# Designing a minibinder for a FAS1-like dehydratase domain

The target is a FAS1-like dehydratase domain-containing protein from Chloroflexota.

Target sequence: MSLITEKMNAAIGIYSEPEQTVVERGAIERFAAAIGDGNFSFPDIAPPTFLRSVGRAIPDIPNQESVPRVIDGGSDWSYGTVIRSGDVITYKSKIESMTEREGRMGPMLIIIYITDYINQNNEFVASQRNTLIRMPAV

Starting binder: KIRTFTFFLPGGDYVIAIVPREDGKLYIQLITIDKDGNASYKLSEVFEDENLSDEELLEIAEELFEEALKQ

Predicted complex (target, then binder):
Amino acid sequence: MSLITEKMNAAIGIYSEPEQTVVERGAIERFAAAIGDGNFSFPDIAPPTFLRSVGRAIPDIPNQESVPRVIDGGSDWSYGTVIRSGDVITYKSKIESMTEREGRMGPMLIIIYITDYINQNNEFVASQRNTLIRMPAV
Amino acid sequence: KIRTFTFFLPGGDYVIAIVPREDGKLYIQLITIDKDGNASYKLSEVFEDENLSDEELLEIAEELFEEALKQ
């Protein structure tokens, strides 16, 4: 039986409601301190990994209770305009694809998410391509 | 070229970020992000070997995550 429901298929390609956050200088400073002082020479510019702290870790899918076990398969990040203190970052996510695979741990649902980040000038800031693996309960 | 691997916990995320440097070395950052999105300092390391494969990077990330759980 397929793990992919009709509601899941219907959700593919549909962006979430956009969310916003304001990039505060203090948040940049705390994040830079959290990852080490070695390269903190731009207190007005956020380190690229700062965006991982913006937004939700795991986007919801329809019927996700049927596949409650979650493993991150990793993310690739593409960057455009730098992130500066005072920027207003709007971000939204969509499911790019869902694939069902049989793995050594049983059936798996492979979900590719795209999260887009744009600034207050509608400039491309970043895109995250995440591979998420969901599995049924044991 | 920046890669992240996230380990999901009830109190928040443990994130391993692999950040290439221009000199060929890698920053390996372990970042804790709580449910409100606040990042906390955990560990930042520099590795000399810029030729690590994706599989080797994932193994390093998993080892660092397991070590962090012992804390």

The structures and binding effects described here, however plausible, are computed and not measured.

## Round 1

How does the starting binder respond to V15A and G37A?

Result: Computed binding goes down, and both are dropped. Binder position 15, in strand 2, still rests against target R52, while position 37 still only grazes target S53. Binder I2 gains contact with target T49. The smaller alanine may cover R52 less well, but neither substitution is tested alone.

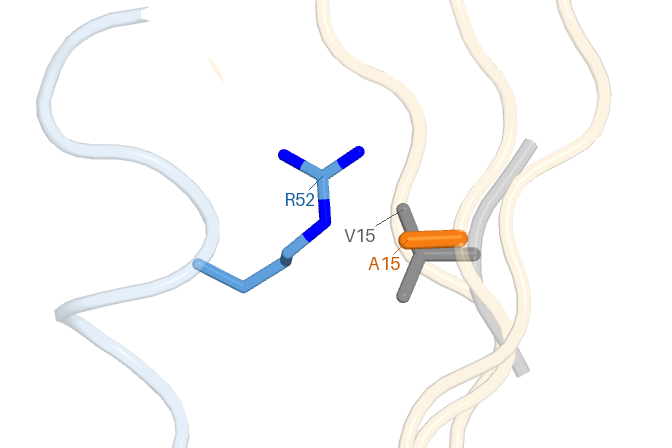
V15A beside target R52, with the old side chain gray, the new one orange and target residues blue. Here and below, any dashes link polar atoms that lie close in one sampled model; the text counts only contacts that most of the models share.

## Round 2

What do D13Y and Y41W do?

Result: They are predicted to destabilize the complex severely, leaving no reliable pose. Tyrosine cannot reproduce the salt bridge from binder D13 to target R52, and tryptophan may be too bulky where binder Y41 meets target A34. The starting binder remains the running best.

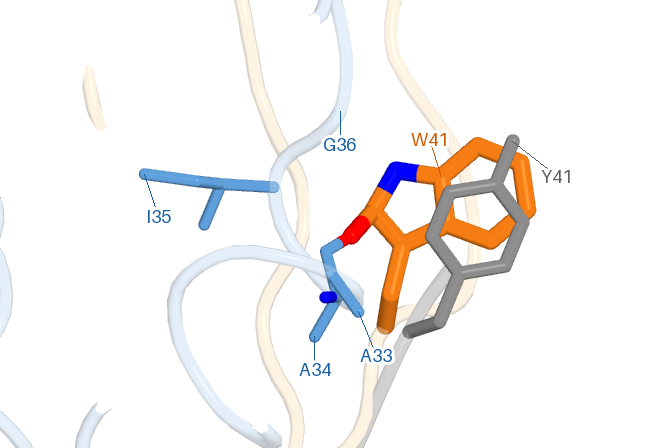
Y41W near target A33, A34, I35 and G36.

## Round 3

What follows from I2V, F8L and Q29E?

Result: Computed binding falls sharply, and the model cannot place the binder confidently. Binder I2 had packed against target P48, W77 and Y79, and binder F8 against target I58, V70, D72 and L132. Smaller side chains may underfill these largely hydrophobic patches. Q29E also puts a charge beside target I35. None is kept.

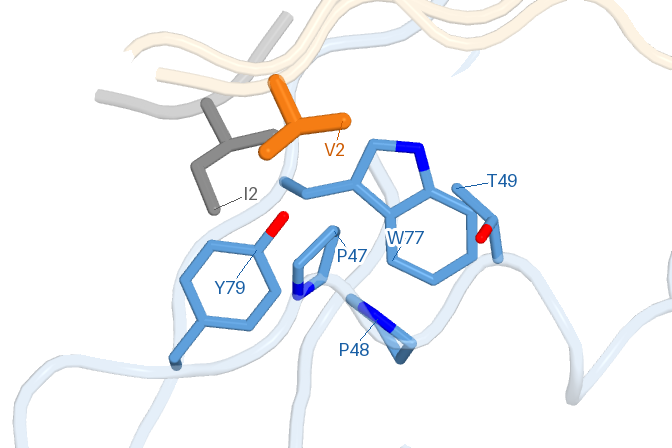
I2V among target P47, P48, T49, W77 and Y79.

## Round 4

How does T4S fare alone?

Result: It is predicted to be very damaging, with no dependable pose, and is set aside. Binder T4, in strand 1, pairs its backbone with target S75 and both hydrogen-bonds to and packs against target W77. Serine keeps the hydroxyl but lacks the methyl group, whose packing may matter in this particular design.

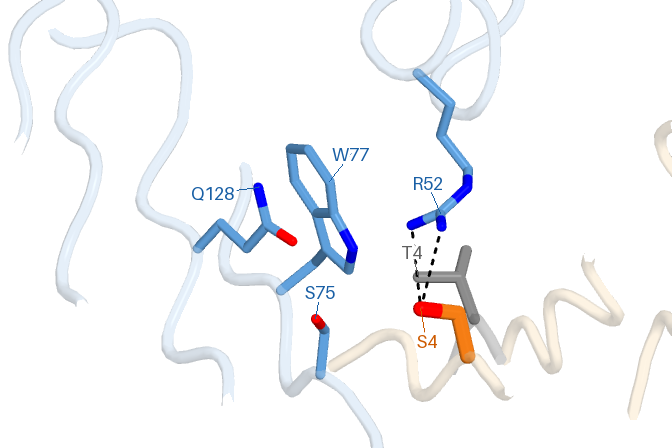
T4S with target R52, S75, W77 and Q128.

## Round 5

What is the effect of I2E, R3V and I33V?

Result: The trio is predicted to destabilize the complex greatly and is discarded. With the pose uncertain, the explanation rests on earlier contacts. Glutamate brings charge to the patch around target P48 and W77, R3V removes a salt bridge to target D76, and I33V shortens a side chain lying against target R52 and S53.

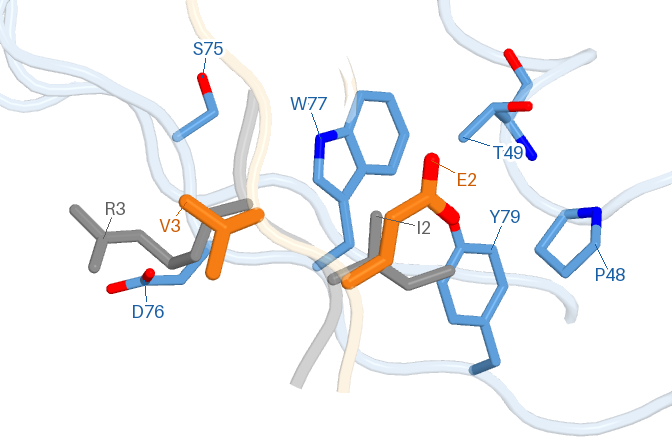
I2E and R3V, laid onto the earlier design's pose, with target P48, T49, S75, D76, W77 and Y79.

## Round 6

How do T4H, D13E and Y41F work together?

Result: Computed binding drops steeply, no convincing pose emerges, and the running best stands. Histidine may crowd target W77, while the longer glutamate may misalign the salt bridge to target R52. Phenylalanine retains a ring that could meet target A34, but its separate effect is unknown.

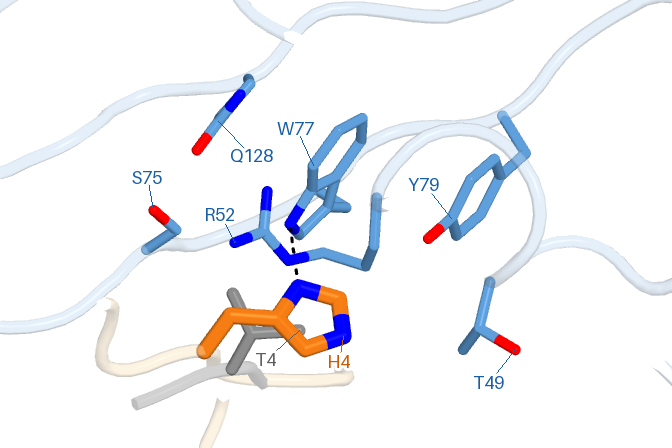
T4H amid target T49, R52, S75, W77, Y79 and Q128.

## Round 7

What happens with R3D and G37S?

Result: The pair is predicted to be highly damaging and is rejected, its placement unresolved. Aspartate replaces the attraction between binder R3 and target D76 with likely repulsion. Binder G37 scarcely contacted the target, though serine could alter the local backbone.

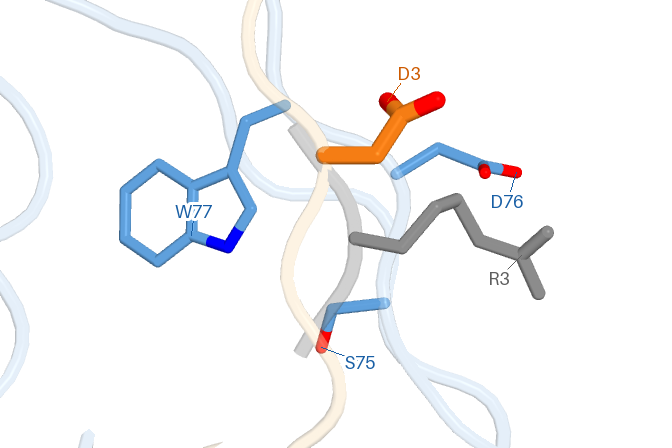
R3D beside target S75, D76 and W77.

## Round 8

Where do T4N, T6M and Y27H lead?

Result: Computed binding goes far down, without a trustworthy pose, so nothing carries forward. Methionine lacks the hydroxyl suited to binder T6's hydrogen bond with target R52. Asparagine may fit poorly against target W77, and histidine changes the ring that rested on target N39.

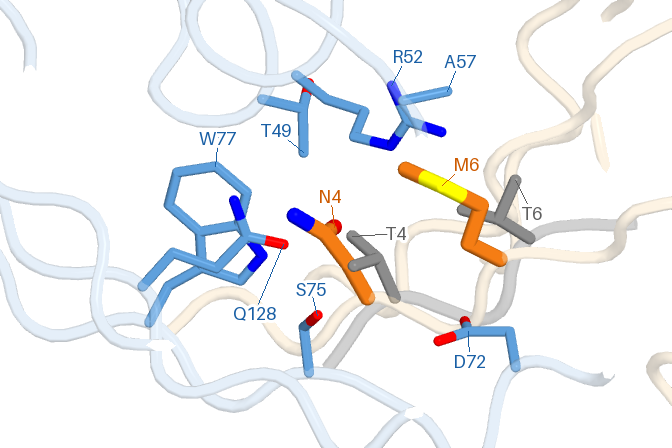
T4N and T6M, laid onto the earlier design's pose, near target T49, R52, A57, D72, S75, W77 and Q128.

## Round 9

What does A39P do by itself?

Result: It is predicted to stabilize the complex and gives a new running best. Binder position 39, in strand 4, packs against target F31 before and after. Proline's ring may offer this aromatic residue more nonpolar surface, or stiffen the binder's backbone in a useful shape.

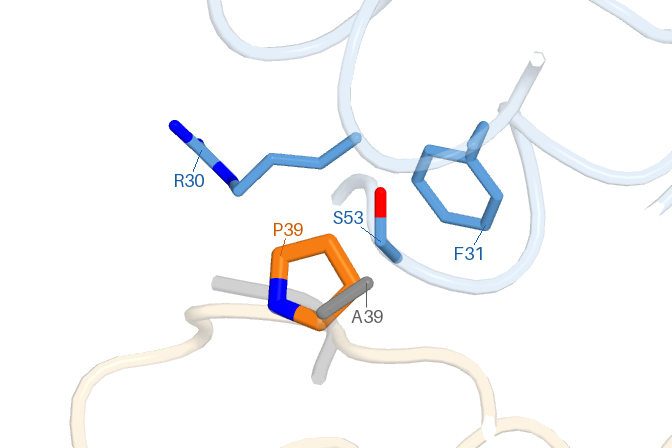
A39P near target R30, F31 and S53.

## Round 10

With P39 in place, how does Y27D fare?

Result: It is predicted to be tolerated, leaving computed binding about level. Binder Y27, in strand 3, now only brushes target D37, and aspartate makes no lasting target contact. The position seems peripheral, and the running best keeps tyrosine.

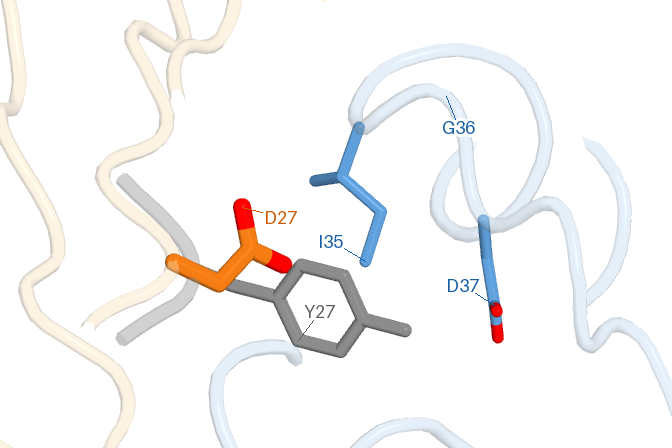
Y27D near target I35, G36 and D37.

## Round 11

What comes of V19I, Q29H and P39A?

Result: Computed binding declines, and the set is dropped. Binder position 19 still skims target T49, position 29 still meets target I35, and position 39 still meets target F31. Binder F8 loses a contact with target I71 present in the running best. Undoing round 9's proline is a plausible cause, though the other substitutions may contribute.

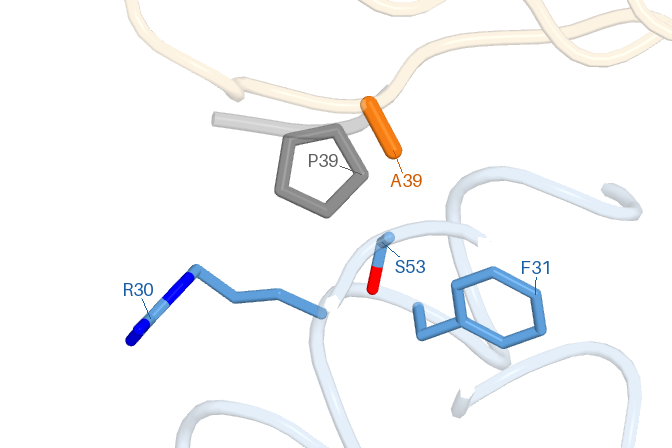
P39A with target R30, F31 and S53.

## Round 12

How does the binder respond to K1M, F8N and Q29V?

Result: These are predicted to destabilize the complex heavily, and with no credible pose, none is retained. Small, polar asparagine seems ill suited to replace binder F8 against target I58, V70, I71 and L132. The changes beside target D76 and I35, at binder positions 1 and 29, cannot be judged separately.

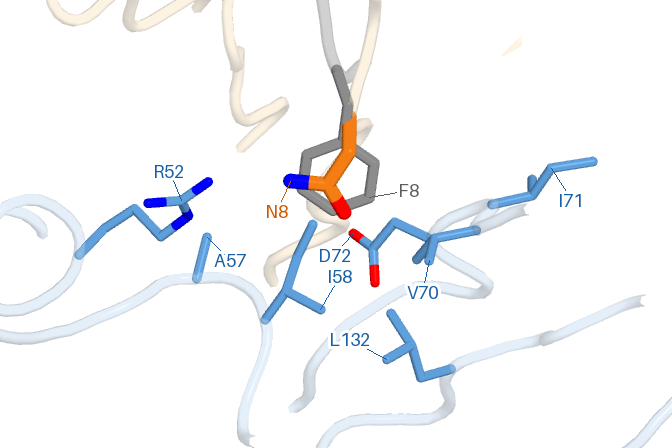
F8N, laid onto the earlier design's pose, among target R52, A57, I58, V70, I71, D72 and L132.

## Round 13

What do T6Q, Y27H and I33Y bring?

Result: Computed binding plunges, the pose is uncertain, and the running best is unchanged. Glutamine may be too long for binder T6's place between target R52 and D72, and tyrosine may crowd target R52 and S53. Round 10 suggests that binder position 27 matters less.

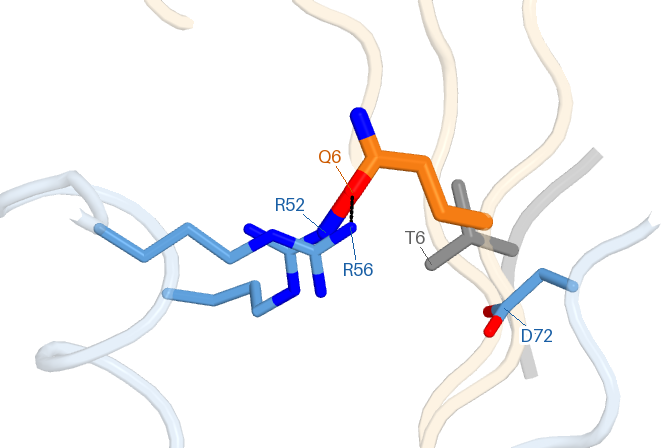
T6Q with target R52, R56 and D72.

## Round 14

What is the outcome of F5Y and A17F?

Result: The pair is predicted to be strongly advantageous and joins the running best. Binder A17, in strand 2, hardly reached target T49, whereas phenylalanine packs against target F31, T49 and R52, apparently filling spare room. Binder Y5 lies over target G73 and G74, as F5 did.

Elsewhere, binder R3 gains packing with target G74 and a hydrogen bond to the G73 backbone, and binder Q29 bonds to the target I35 backbone. Binder I2 and F8 lose packing with target W77 and I71, respectively. F17's added contacts are suggestive, but neither substitution is isolated.

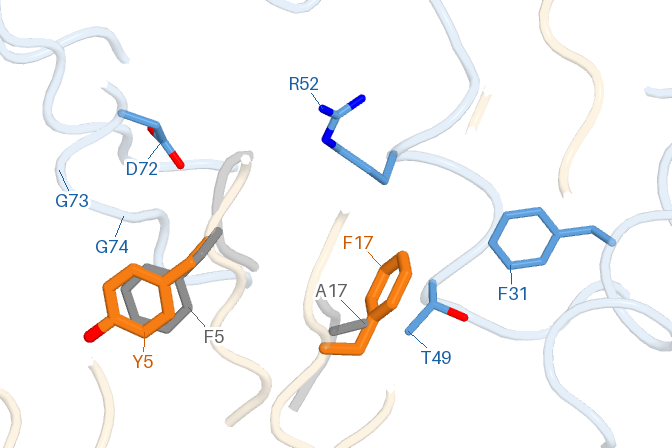
F5Y and A17F with target F31, T49, R52, D72, G73 and G74.

## Round 15

What do K1M, T4S and L52Y do to this design?

Result: Computed binding goes up, and all three carry forward. Binder M1 meets target D76 as lysine did, and binder loop position 52 stays clear of the target. Binder S4 keeps the hydrogen bonds to target S75 and W77 but loses the W77 packing. These contacts do not explain the gain. Given round 4, the effect of T4S appears to depend on context, with F17 perhaps making the methyl dispensable.

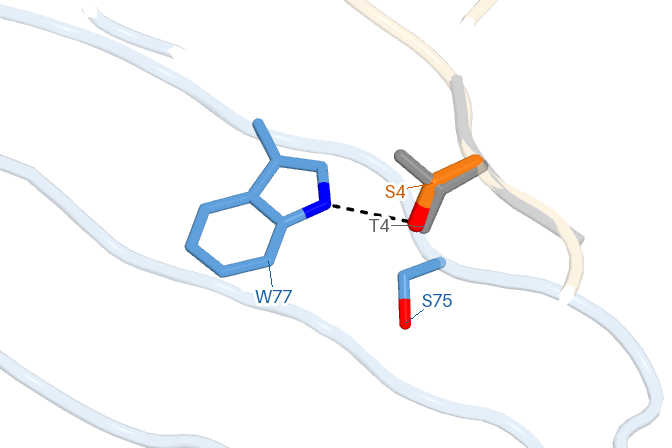
T4S beside target S75 and W77.

## Round 16

How do I16V, I28V and S44Q fare?

Result: Together they are predicted to stabilize the complex and are adopted. Binder positions 16 and 28 have no persistent target contact before or after. Binder Q44 newly grazes target I35, while binder Q29 stops packing against it. The contacts offer no clear reason for the improvement.

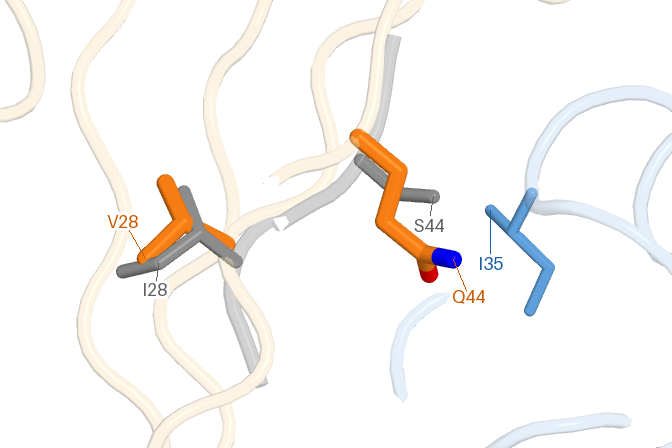
S44Q and I28V, with target I35.

## What the target wants

The round 16 design is the overall best, with a confidently modelled interface and computed binding far above the start.

Final binder: MIRSYTFFLPGGDYVVFIVPREDGKLYVQLITIDKDGNPSYKLQEVFEDENYSDEELLEIAEELFEEALKQ

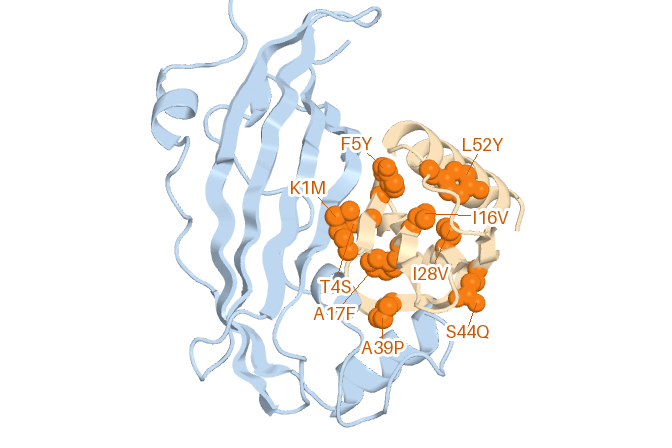
The final complex, with the target pale blue, the binder pale orange and side chains that differ from the start as orange spheres.

The predictions favor a first binder strand that pairs backbones with target S75 and W77. Along it, they favor hydrophobic I2 against target P48 and Y79, positive R3 opposite target D76, and small hydroxyl-bearing residues at positions 4 and 6 for target W77 and R52. Aromatic rings suit position 5, over target G73 and G74, and position 8, against target I58, V70 and L132.

Facing the target's helices, they favor acidic D13 and nonpolar V15 at target R52, a large ring at position 17 among target F31, T49 and R52, and proline at position 39 on target F31. Binder I31, I33 and Y41 complete the packing.

The changes to avoid, inferred mostly from combined substitutions, are negative charge at binder positions 2 or 3, bulk at 4 or 6, a smaller or polar residue at 8, and loss of either salt bridge.